Shaping a nanobody for a Streptomyces PknH-like domain

This site on a PknH-like extracellular domain-containing protein from Streptomyces poses a mixed chemical problem. Greasy methionines and leucines lie among glutamates and loops rich in serine and glycine, so a binder must cover hydrophobic surface without stranding polar groups. Every structure and binding effect described here comes from computation, not measurement.

Target sequence: MSGCPALEELSKHSDEVQFATKTSAGFTFGADSELGEELHSDTPSKLSAGLRRLMHAQTSCPTYTMTSGSTPLTVTVHKDSAPRPGPDAYAYTTTLNGPGGTSVLKTAAVRRGNVLVMLVGAPALVDGHIKAAVAKLPAS

Starting nanobody: QVQLVESGGGLVQPGGRLRLSCAASGFTIFIKGMQWYRQSPGTERELVAAIIMFSGLTDYGDSVKGRFTISRDNAKTTVYLEMNSLKPEDTATYYCSALSVIGEYWGRGTQVTVSS

In silico complex, binder last:
């Protein structure tokens, strides 16, 4: 990363946002549509603190660059409305722009009890699946 | 945290083929790009190929363009390097790397040797 102190700082302390367990799944919807899901488990306080730190860093810089191989990519971040009311729910949209074109990805994250769900993918896929993903979590 | 494991290296004759794999585990949903680098003894590490995981956008080092192809499998969070028309100059340790918003991660490398 270049041009985002918050992301650079987070990368130096990546062990501080590590949770006790994790499962993940990937889903493909046609040639161009992908949805990633991660579930993490830990104590509610560790999930809440870690989620807050991750989302703060991810949304602190509206524009920054990253380099994929020798190719600079411009990253633009837009903070979105949370997928539900209350704490520990976040969403943001990332636009990756480079020589081969533009990709738009949405991230949504929600903690409920001792489980955190995160979705990443095309905005319509994330918006269409986040409520069901949250409904599967244990009540808090 | 992300762990990367390369496989598929070995000994091959000039003009031959190999396919390398690099599997990522851990916080893989935040990986934005994966790359292959190589290094021979006494040289600087050089870019071989790179791919953006969700777009499939690729980049290649000049010395491998047209001969090597990077591809991805997002369901497995794995990238592949198809190496064709191998030359003795391609002999190196090949390293996988991943760019994540949490950090940059590297594998331990796999040896590729192109020799008669």
């Amino acid at each position: 990363m270049s041009g985002c102190p918050a992301l650079e700082e987070l990368s130096k302390h990546s062990d501080e946002v590590q949770f006790a367990t994790k499962t993940s799944a990937g889903f493909t919807f046609g040639a161009d549509s992908e949805l990633g899901e991660e579930l993490h488990s830990d104590t509610p306080s560790k999930l809440s603190a870690g989620l807050r730190r991750l989302m703060h860093a991810q949304t602190s810089c509206p524009t920054y660059t990253m380099t994929s191989g020798s190719t600079p990519l411009t990253v633009t971040v837009h903070k979105d409305s949370a997928p539900r009311p209350g704490p520990d729910a976040y969403a943001y949209t990332t636009t990756l722009n480079g020589p081969g074109g533009t990709s738009v990805l949405k991230t949504a994250a929600v903690r409920r009890g001792n489980v955190l769900v995160m979705l990443v993918g095309a905005p319509a896929l994330v918006d269409g699946h986040i409520k069901a993903a949250v409904a599967k979590l244990p009540a808090s | 945290q992300v762990q990367l494991v390369e496989s598929g290296g070995g000994l091959v004759q000039p003009g031959g083929r190999l396919r390398l794999s690099c599997a990522a585990s851990g916080f893989t949903i935040f990986i934005k790009g994966m790359q292959w680098y190589r290094q021979s003894p006494g040289t600087e590490r050089e870019l071989v190929a790179a791919i953006i995981m969700f777009s499939g956008l690729t980049d290649y080092g000049d010395s491998v363009k047209g001969r090597f192809t990077i591809s991805r499998d997002n369901a497995k969070t794995t990238v592949y390097l198809e190496m064709n028309s191998l030359k003795p100059e391609d002999t190196a340790t090949y390293y996988c790397s991943a760019l994540s918003v949490i950090g940059e991660y590297w594998g331990r490398g796999t040896q590729v040797t192109v020799s008669s």

Numbering is sequential along each chain, with no antibody scheme, and residues belong to the binder unless marked as the target's. Of the three binding loops, CDR1 initially meets target Glu38 and Met118 to Val120, CDR2 meets target Leu73 and Leu105, and CDR3 reaches target Gln58 and Met66. Each variant is built on and compared with the best so far, called the working design.

1. Q: What follows from Phe30 to Ile in CDR1 and Met53 to Leu in CDR2? A: Predicted affinity holds about level, so the start remains the working design. Position 30 loses its packing against target Met118, while neither residue at 53 makes steady contact. New links elsewhere, including a salt bridge from Lys76 to target Glu34, may compensate.

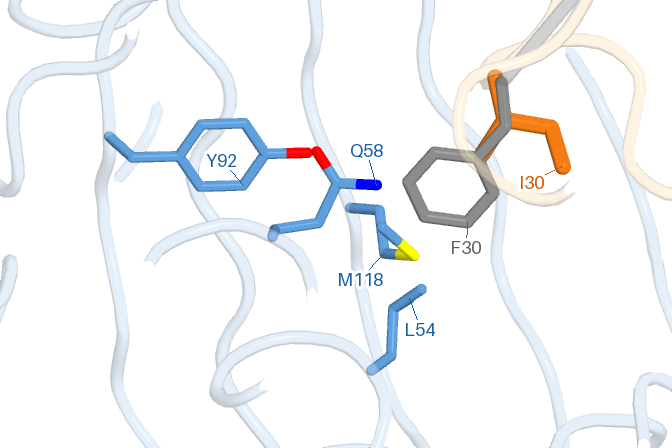
Phe30 to Ile near target Leu54 and Met118, with the old side chain gray, the new one orange and target residues blue. The close-ups each come from a single predicted structure, whose polar contacts are dashed; the discussion ignores those that don't recur across predictions.

2. Q: What about Phe27 to Tyr and Thr28 to Lys in CDR1? A: The prediction is roughly a tie, and neither edit is kept. Tyr27 holds target His40 but releases target Phe19, and position 28 loses its backbone hydrogen bond to target Glu38. These contacts seem dispensable here.

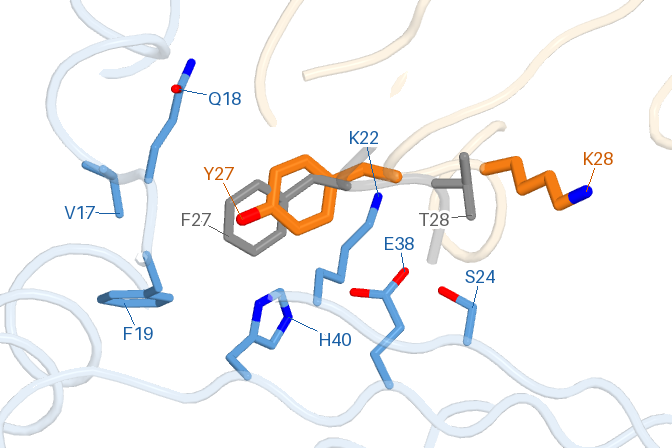
Phe27 to Tyr and Thr28 to Lys, with target Phe19, Glu38 and His40.

3. Q: How do Phe27 to Ser in CDR1 and Ile51 to Leu in CDR2 fare? A: Modelled affinity hardly moves, and the working design stands. The ring's contacts with target Phe19 and His40 vanish, and Leu51 has no steady partner. The binder shifts, trading hydrogen bonds to target Ser70 for bonds from framework Tyr37 to the backbone of target Ser68 and Gly69.

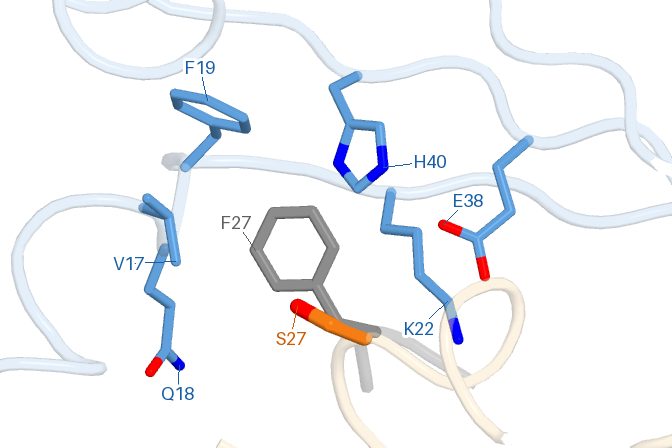
Phe27 to Ser, with target Phe19, Glu38 and His40.

4. Q: What comes of Phe54 to Tyr and Leu57 to Ile in CDR2, plus Ile102 to Met in CDR3? A: The variant comes out ahead in the prediction and becomes the working design. In a shifted pose, Tyr54 covers target Gly36 and Val120 as well as Leu105, and Ile57 extends its reach from target Gly100 through Ser103. Flexible Met102 settles against target Ser14 and Leu54, which isoleucine only grazes. Broader packing plausibly helps, though no single edit can be credited.

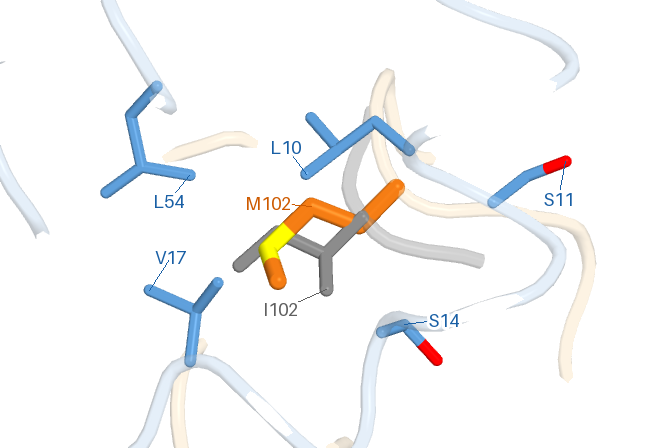
Ile102 to Met, with target Leu10, Ser14 and Leu54.

5. Q: What happens with Ile52 to Met and Ser55 to Asp in CDR2? A: Predicted affinity falls sharply. Position 52 still touches target Leu73, and position 55 still hydrogen-bonds to target Ser103, so local contacts explain little. Elsewhere, Gln35 loses its bond to target Ser68 and Met102 leaves target Leu54.

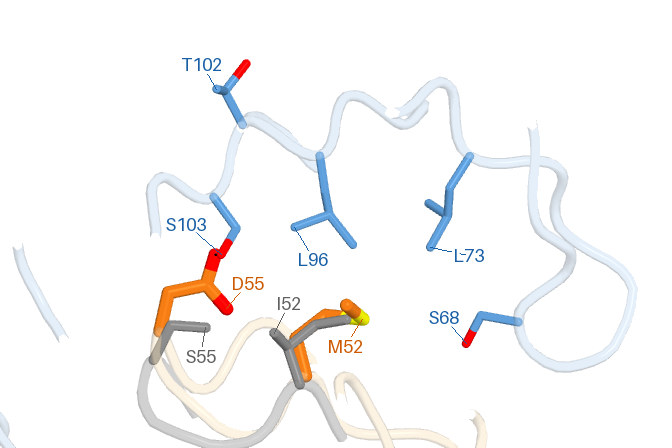
Ser55 to Asp and Ile52 to Met, with target Leu73 and Ser103.

6. Q: And Thr28 to Gly and Ile29 to Arg in CDR1, with Gly103 to Tyr in CDR3? A: This variant is far less likely to bind, by the model. It cannot be placed reliably, so its contacts are unknown. In the working design, Thr28 and Ile29 hydrogen-bond to target Glu38, and Ile29 lies against target Met118 and Val120, a greasy patch that may suit charged arginine poorly.

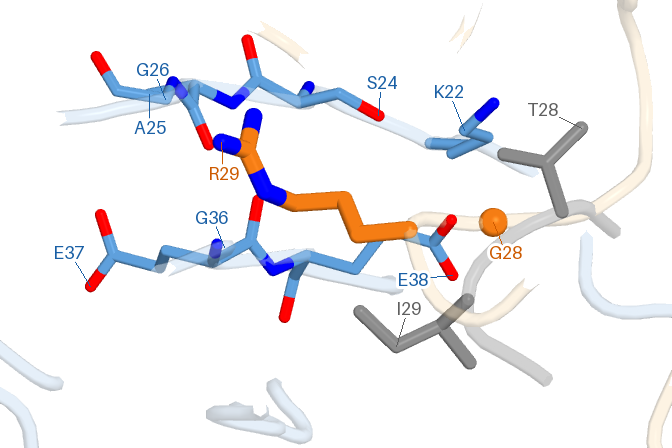
Ile29 to Arg and Thr28 to Gly, overlaid on the working design's pose near target Lys22 and Glu38.

7. Q: What do Lys32 to Asp in CDR1 and Ser97 to Ala in CDR3 do? A: Predicted affinity rises greatly, and both edits carry forward. Asp32 touches target Met66 and Leu96 just as lysine does, while Ala97 gives up a hydrogen bond to target Ser68. CDR1 rearranges: Phe27 takes over from Gly26 in bonding to target Lys22, Thr28 meets target Gln18, and Ile29 meets target Leu54. The loop may sit better, but the contacts do not clearly explain so large a gain.

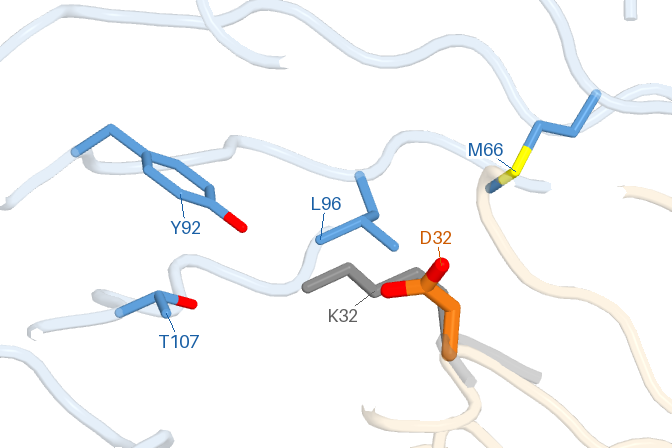
Lys32 to Asp, with target Met66 and Leu96.

8. Q: How about Phe27 to Ile in CDR1 and Leu99 to Asp in CDR3? A: The pair comes out behind in the prediction. The pose shifts, and position 27 swaps its bond to target Lys22 for packing on target Val17, Phe19 and His40. Asp99 bonds to the backbone of target Gly69 but abandons target Met66, Thr67 and Leu73, a largely hydrophobic surface that probably prefers leucine.

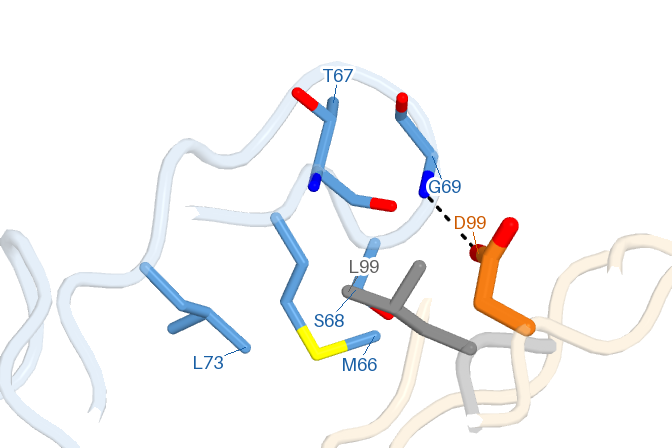
Leu99 to Asp, with target Met66, Gly69 and Leu73.

9. Q: Where do Ser55 to Tyr and Asp59 to Arg in CDR2 lead? A: Computed affinity drops steeply. Tyr55 spreads over target Ser103 to Leu105, replacing serine's bond to target Ser103 with one to the backbone of target Val104. Arg59 leaves target Pro99 and Gly100 for target Thr71. The binder shifts, suggesting that the larger side chains gain contacts at the expense of overall fit.

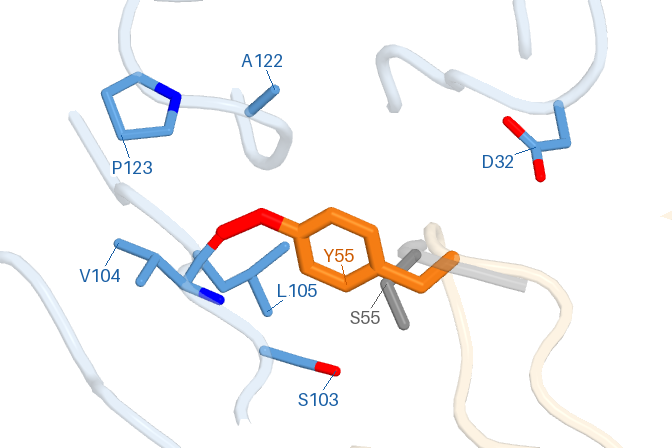
Ser55 to Tyr, with target Ser103, Val104 and Leu105.

10. Q: What of Ser55 to Gly and Ile57 to Thr in the same loop? A: The model puts this variant far behind. Glycine has no hydroxyl to offer target Ser103, and Thr57 only brushes target Gly100, where isoleucine lies along target Gly100 to Ser103. A looser hold on this stretch may explain the accompanying shift in pose.

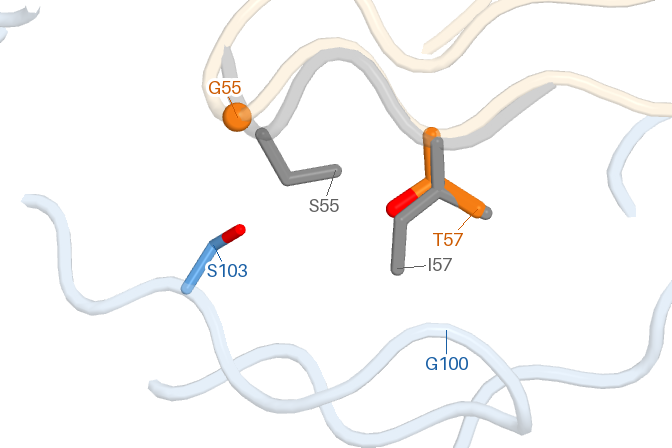
Ile57 to Thr and Ser55 to Gly near target Gly100 and Ser103, with the old binder overlaid on the new pose.

11. Q: What if CDR1 takes Phe27 to Ser, Phe30 to Pro and Asp32 to Ser? A: Binding becomes much less likely, by the model, and the pose is different. Phe30 by now spans target Gly36 to Glu38 and Met118 to Val120, whereas proline reaches only target Leu105 and Val120. Both serines make only glancing contact. Losing the ring probably matters more now that it covers more surface.

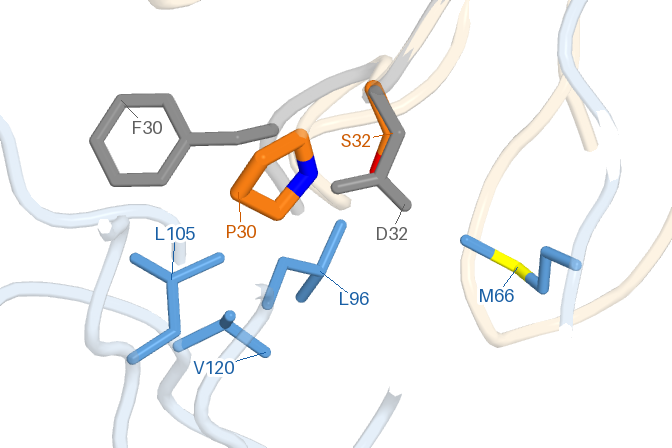
Phe30 to Pro and Asp32 to Ser near target Met66, Leu96, Leu105 and Val120, with the old binder overlaid on the new pose.

12. Q: How does CDR2 respond to Ile52 to Leu and Met53 to Ile? A: Predicted affinity falls a long way. Leu52 only skims target Leu73, which isoleucine packs against, and position 53 loses a faint touch on target Glu34. The pose shifts and CDR1 contacts change, so side-chain branching here may influence how the whole binder sits.

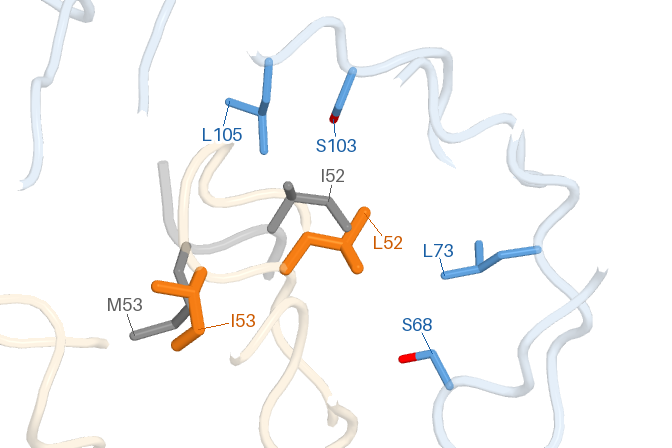
Ile52 to Leu and Met53 to Ile, with target Ser68, Leu73 and Ser103.

13. Q: What results from Phe30 to Trp in CDR1 and Ser100 to Thr in CDR3? A: The variant lands far behind in the prediction. In a shifted pose, Trp30 contacts only target Leu54 and Met118, surrendering most of phenylalanine's footprint, while position 100 stays peripheral. The larger ring may not fit the same space.

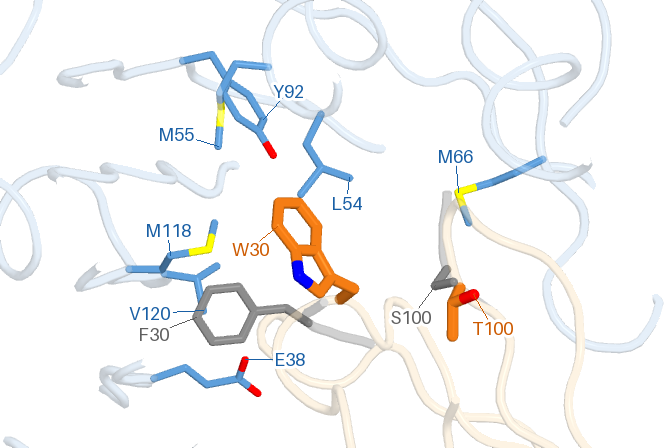
Phe30 to Trp and Ser100 to Thr, with target Leu54, Met66 and Met118.

14. Q: What about Ile52 to Leu with Thr58 to Glu, both in CDR2? A: Modelled affinity falls. Leu52 preserves the packing against target Leu73, and position 58 loses only a light touch on target Gly100. The contacts leave this result unexplained.

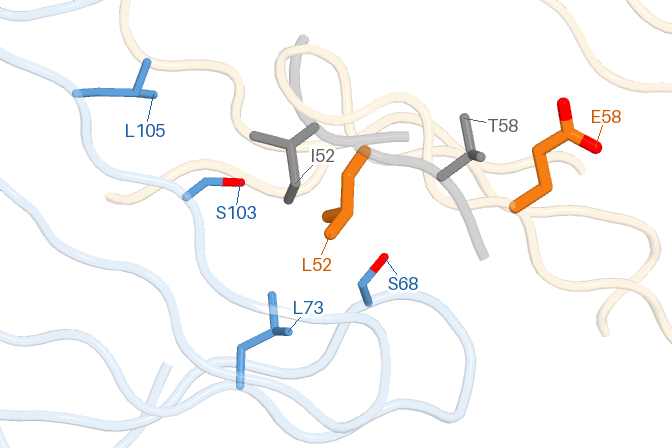
Ile52 to Leu and Thr58 to Glu, with target Leu73 and Ser103.

15. Q: How do Ile29 to Ala and Gly33 to Leu in CDR1 fare? A: Predicted affinity rises, making this the working design. Ala29 lets go of target Leu54, but Leu33 reaches target Pro99, where glycine makes no steady contact. Gln35 adds hydrogen bonds to target Thr71 and the backbone of target Ser68. Covering proline's nonpolar ring and pairing these polar groups may outweigh packing lost at Ile52 and Ile57.

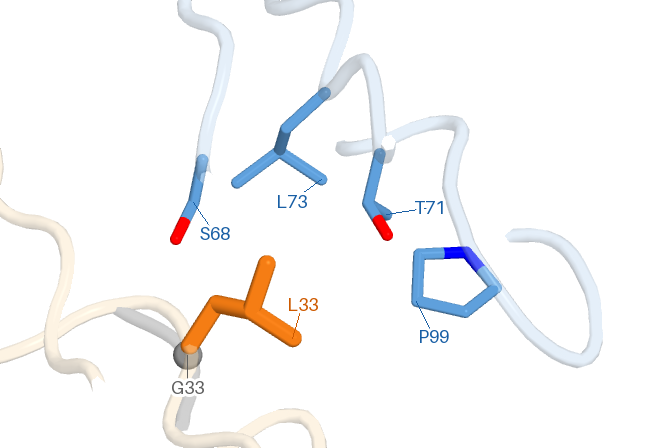
Gly33 to Leu, with target Thr71, Leu73 and Pro99.

16. Q: What follows from Tyr54 to Phe and Ser55 to Lys in CDR2? A: By the model, binding is far less likely. Phe54 retains tyrosine's partners, while Lys55 lies against target Ser103 and Leu105 without serine's hydrogen bond. That points tentatively to position 55, although the edits are not tested separately.

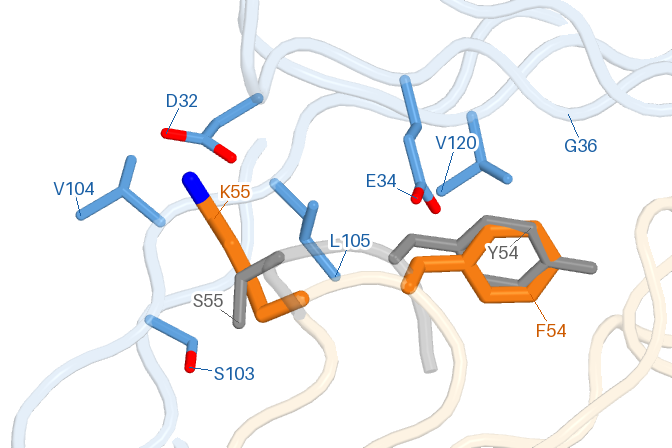
Tyr54 to Phe and Ser55 to Lys, with target Ser103, Leu105 and Val120.

17. Q: What comes of Phe27 to Tyr and Thr28 to Leu in CDR1, with Ile52 to Phe in CDR2? A: The prediction places it far behind. Position 27 loses its backbone bond to target Lys22, and position 28 leaves target Gln18. Phe52 presses on target Leu96 and Ser103, which isoleucine only grazes, but may crowd its neighbours: Leu33 loses target Pro99, and Gln35 loses its bond to target Thr71.

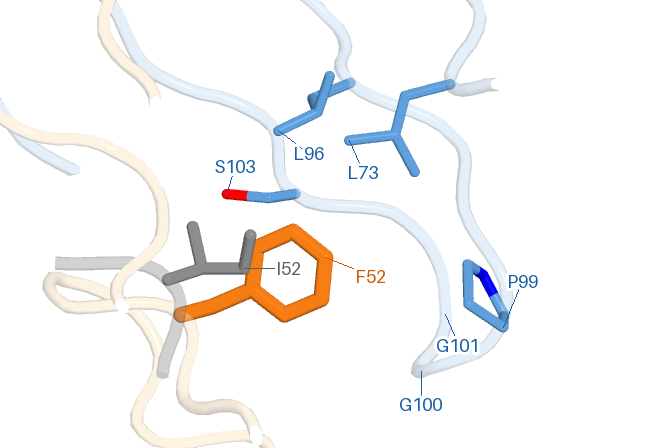
Ile52 to Phe, with target Leu96, Pro99 and Ser103.

The best design overall is variant 15, which is far ahead of the start in the prediction and has a confidently modelled interface. It carries Ile29 to Ala, Lys32 to Asp, Gly33 to Leu, Phe54 to Tyr, Leu57 to Ile, Ser97 to Ala and Ile102 to Met.

Final sequence: QVQLVESGGGLVQPGGRLRLSCAASGFTAFIDLMQWYRQSPGTERELVAAIIMYSGITDYGDSVKGRFTISRDNAKTTVYLEMNSLKPEDTATYYCAALSVMGEYWGRGTQVTVSS

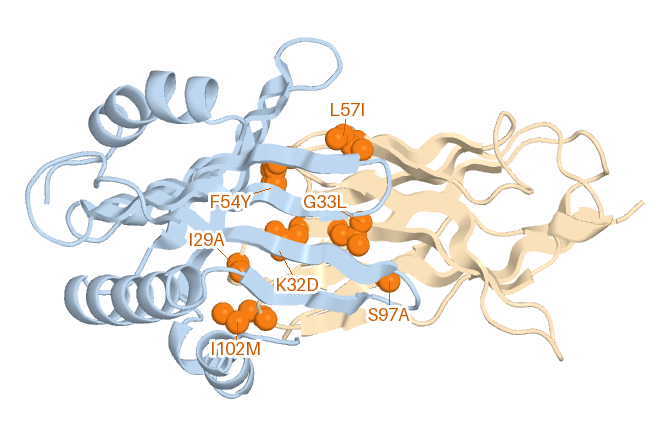
The final complex, with the target pale blue, the binder pale orange and side chains that differ from the start as orange spheres.

What does this target want? Because the edits always come in groups, preferences at single positions are inferences. The predictions favor aromatic rings at 30 and 54, Phe against target Met118 to Val120 and Tyr against target Leu105 and Val120. They also favor nonpolar side chains nearby: Leu33 on target Pro99, Ile57 on target Gly100, Leu99 on target Met66 and Leu73, and Met102 on target Leu10 and Ser14.

Among polar contacts, they favor small Ser55 bonding to target Ser103, with Gln35 and Tyr37 engaging target Ser68 and Thr71. Asp32 with Ala97 brings the largest predicted gain, for uncertain reasons.

Position 27 tolerates change in the starting design, and position 29 can be small. The predictions argue against replacing Ser55 or Ile52, since every variant that does so falls behind, and against Pro or Trp at 30, Arg at 29 and Asp at 99.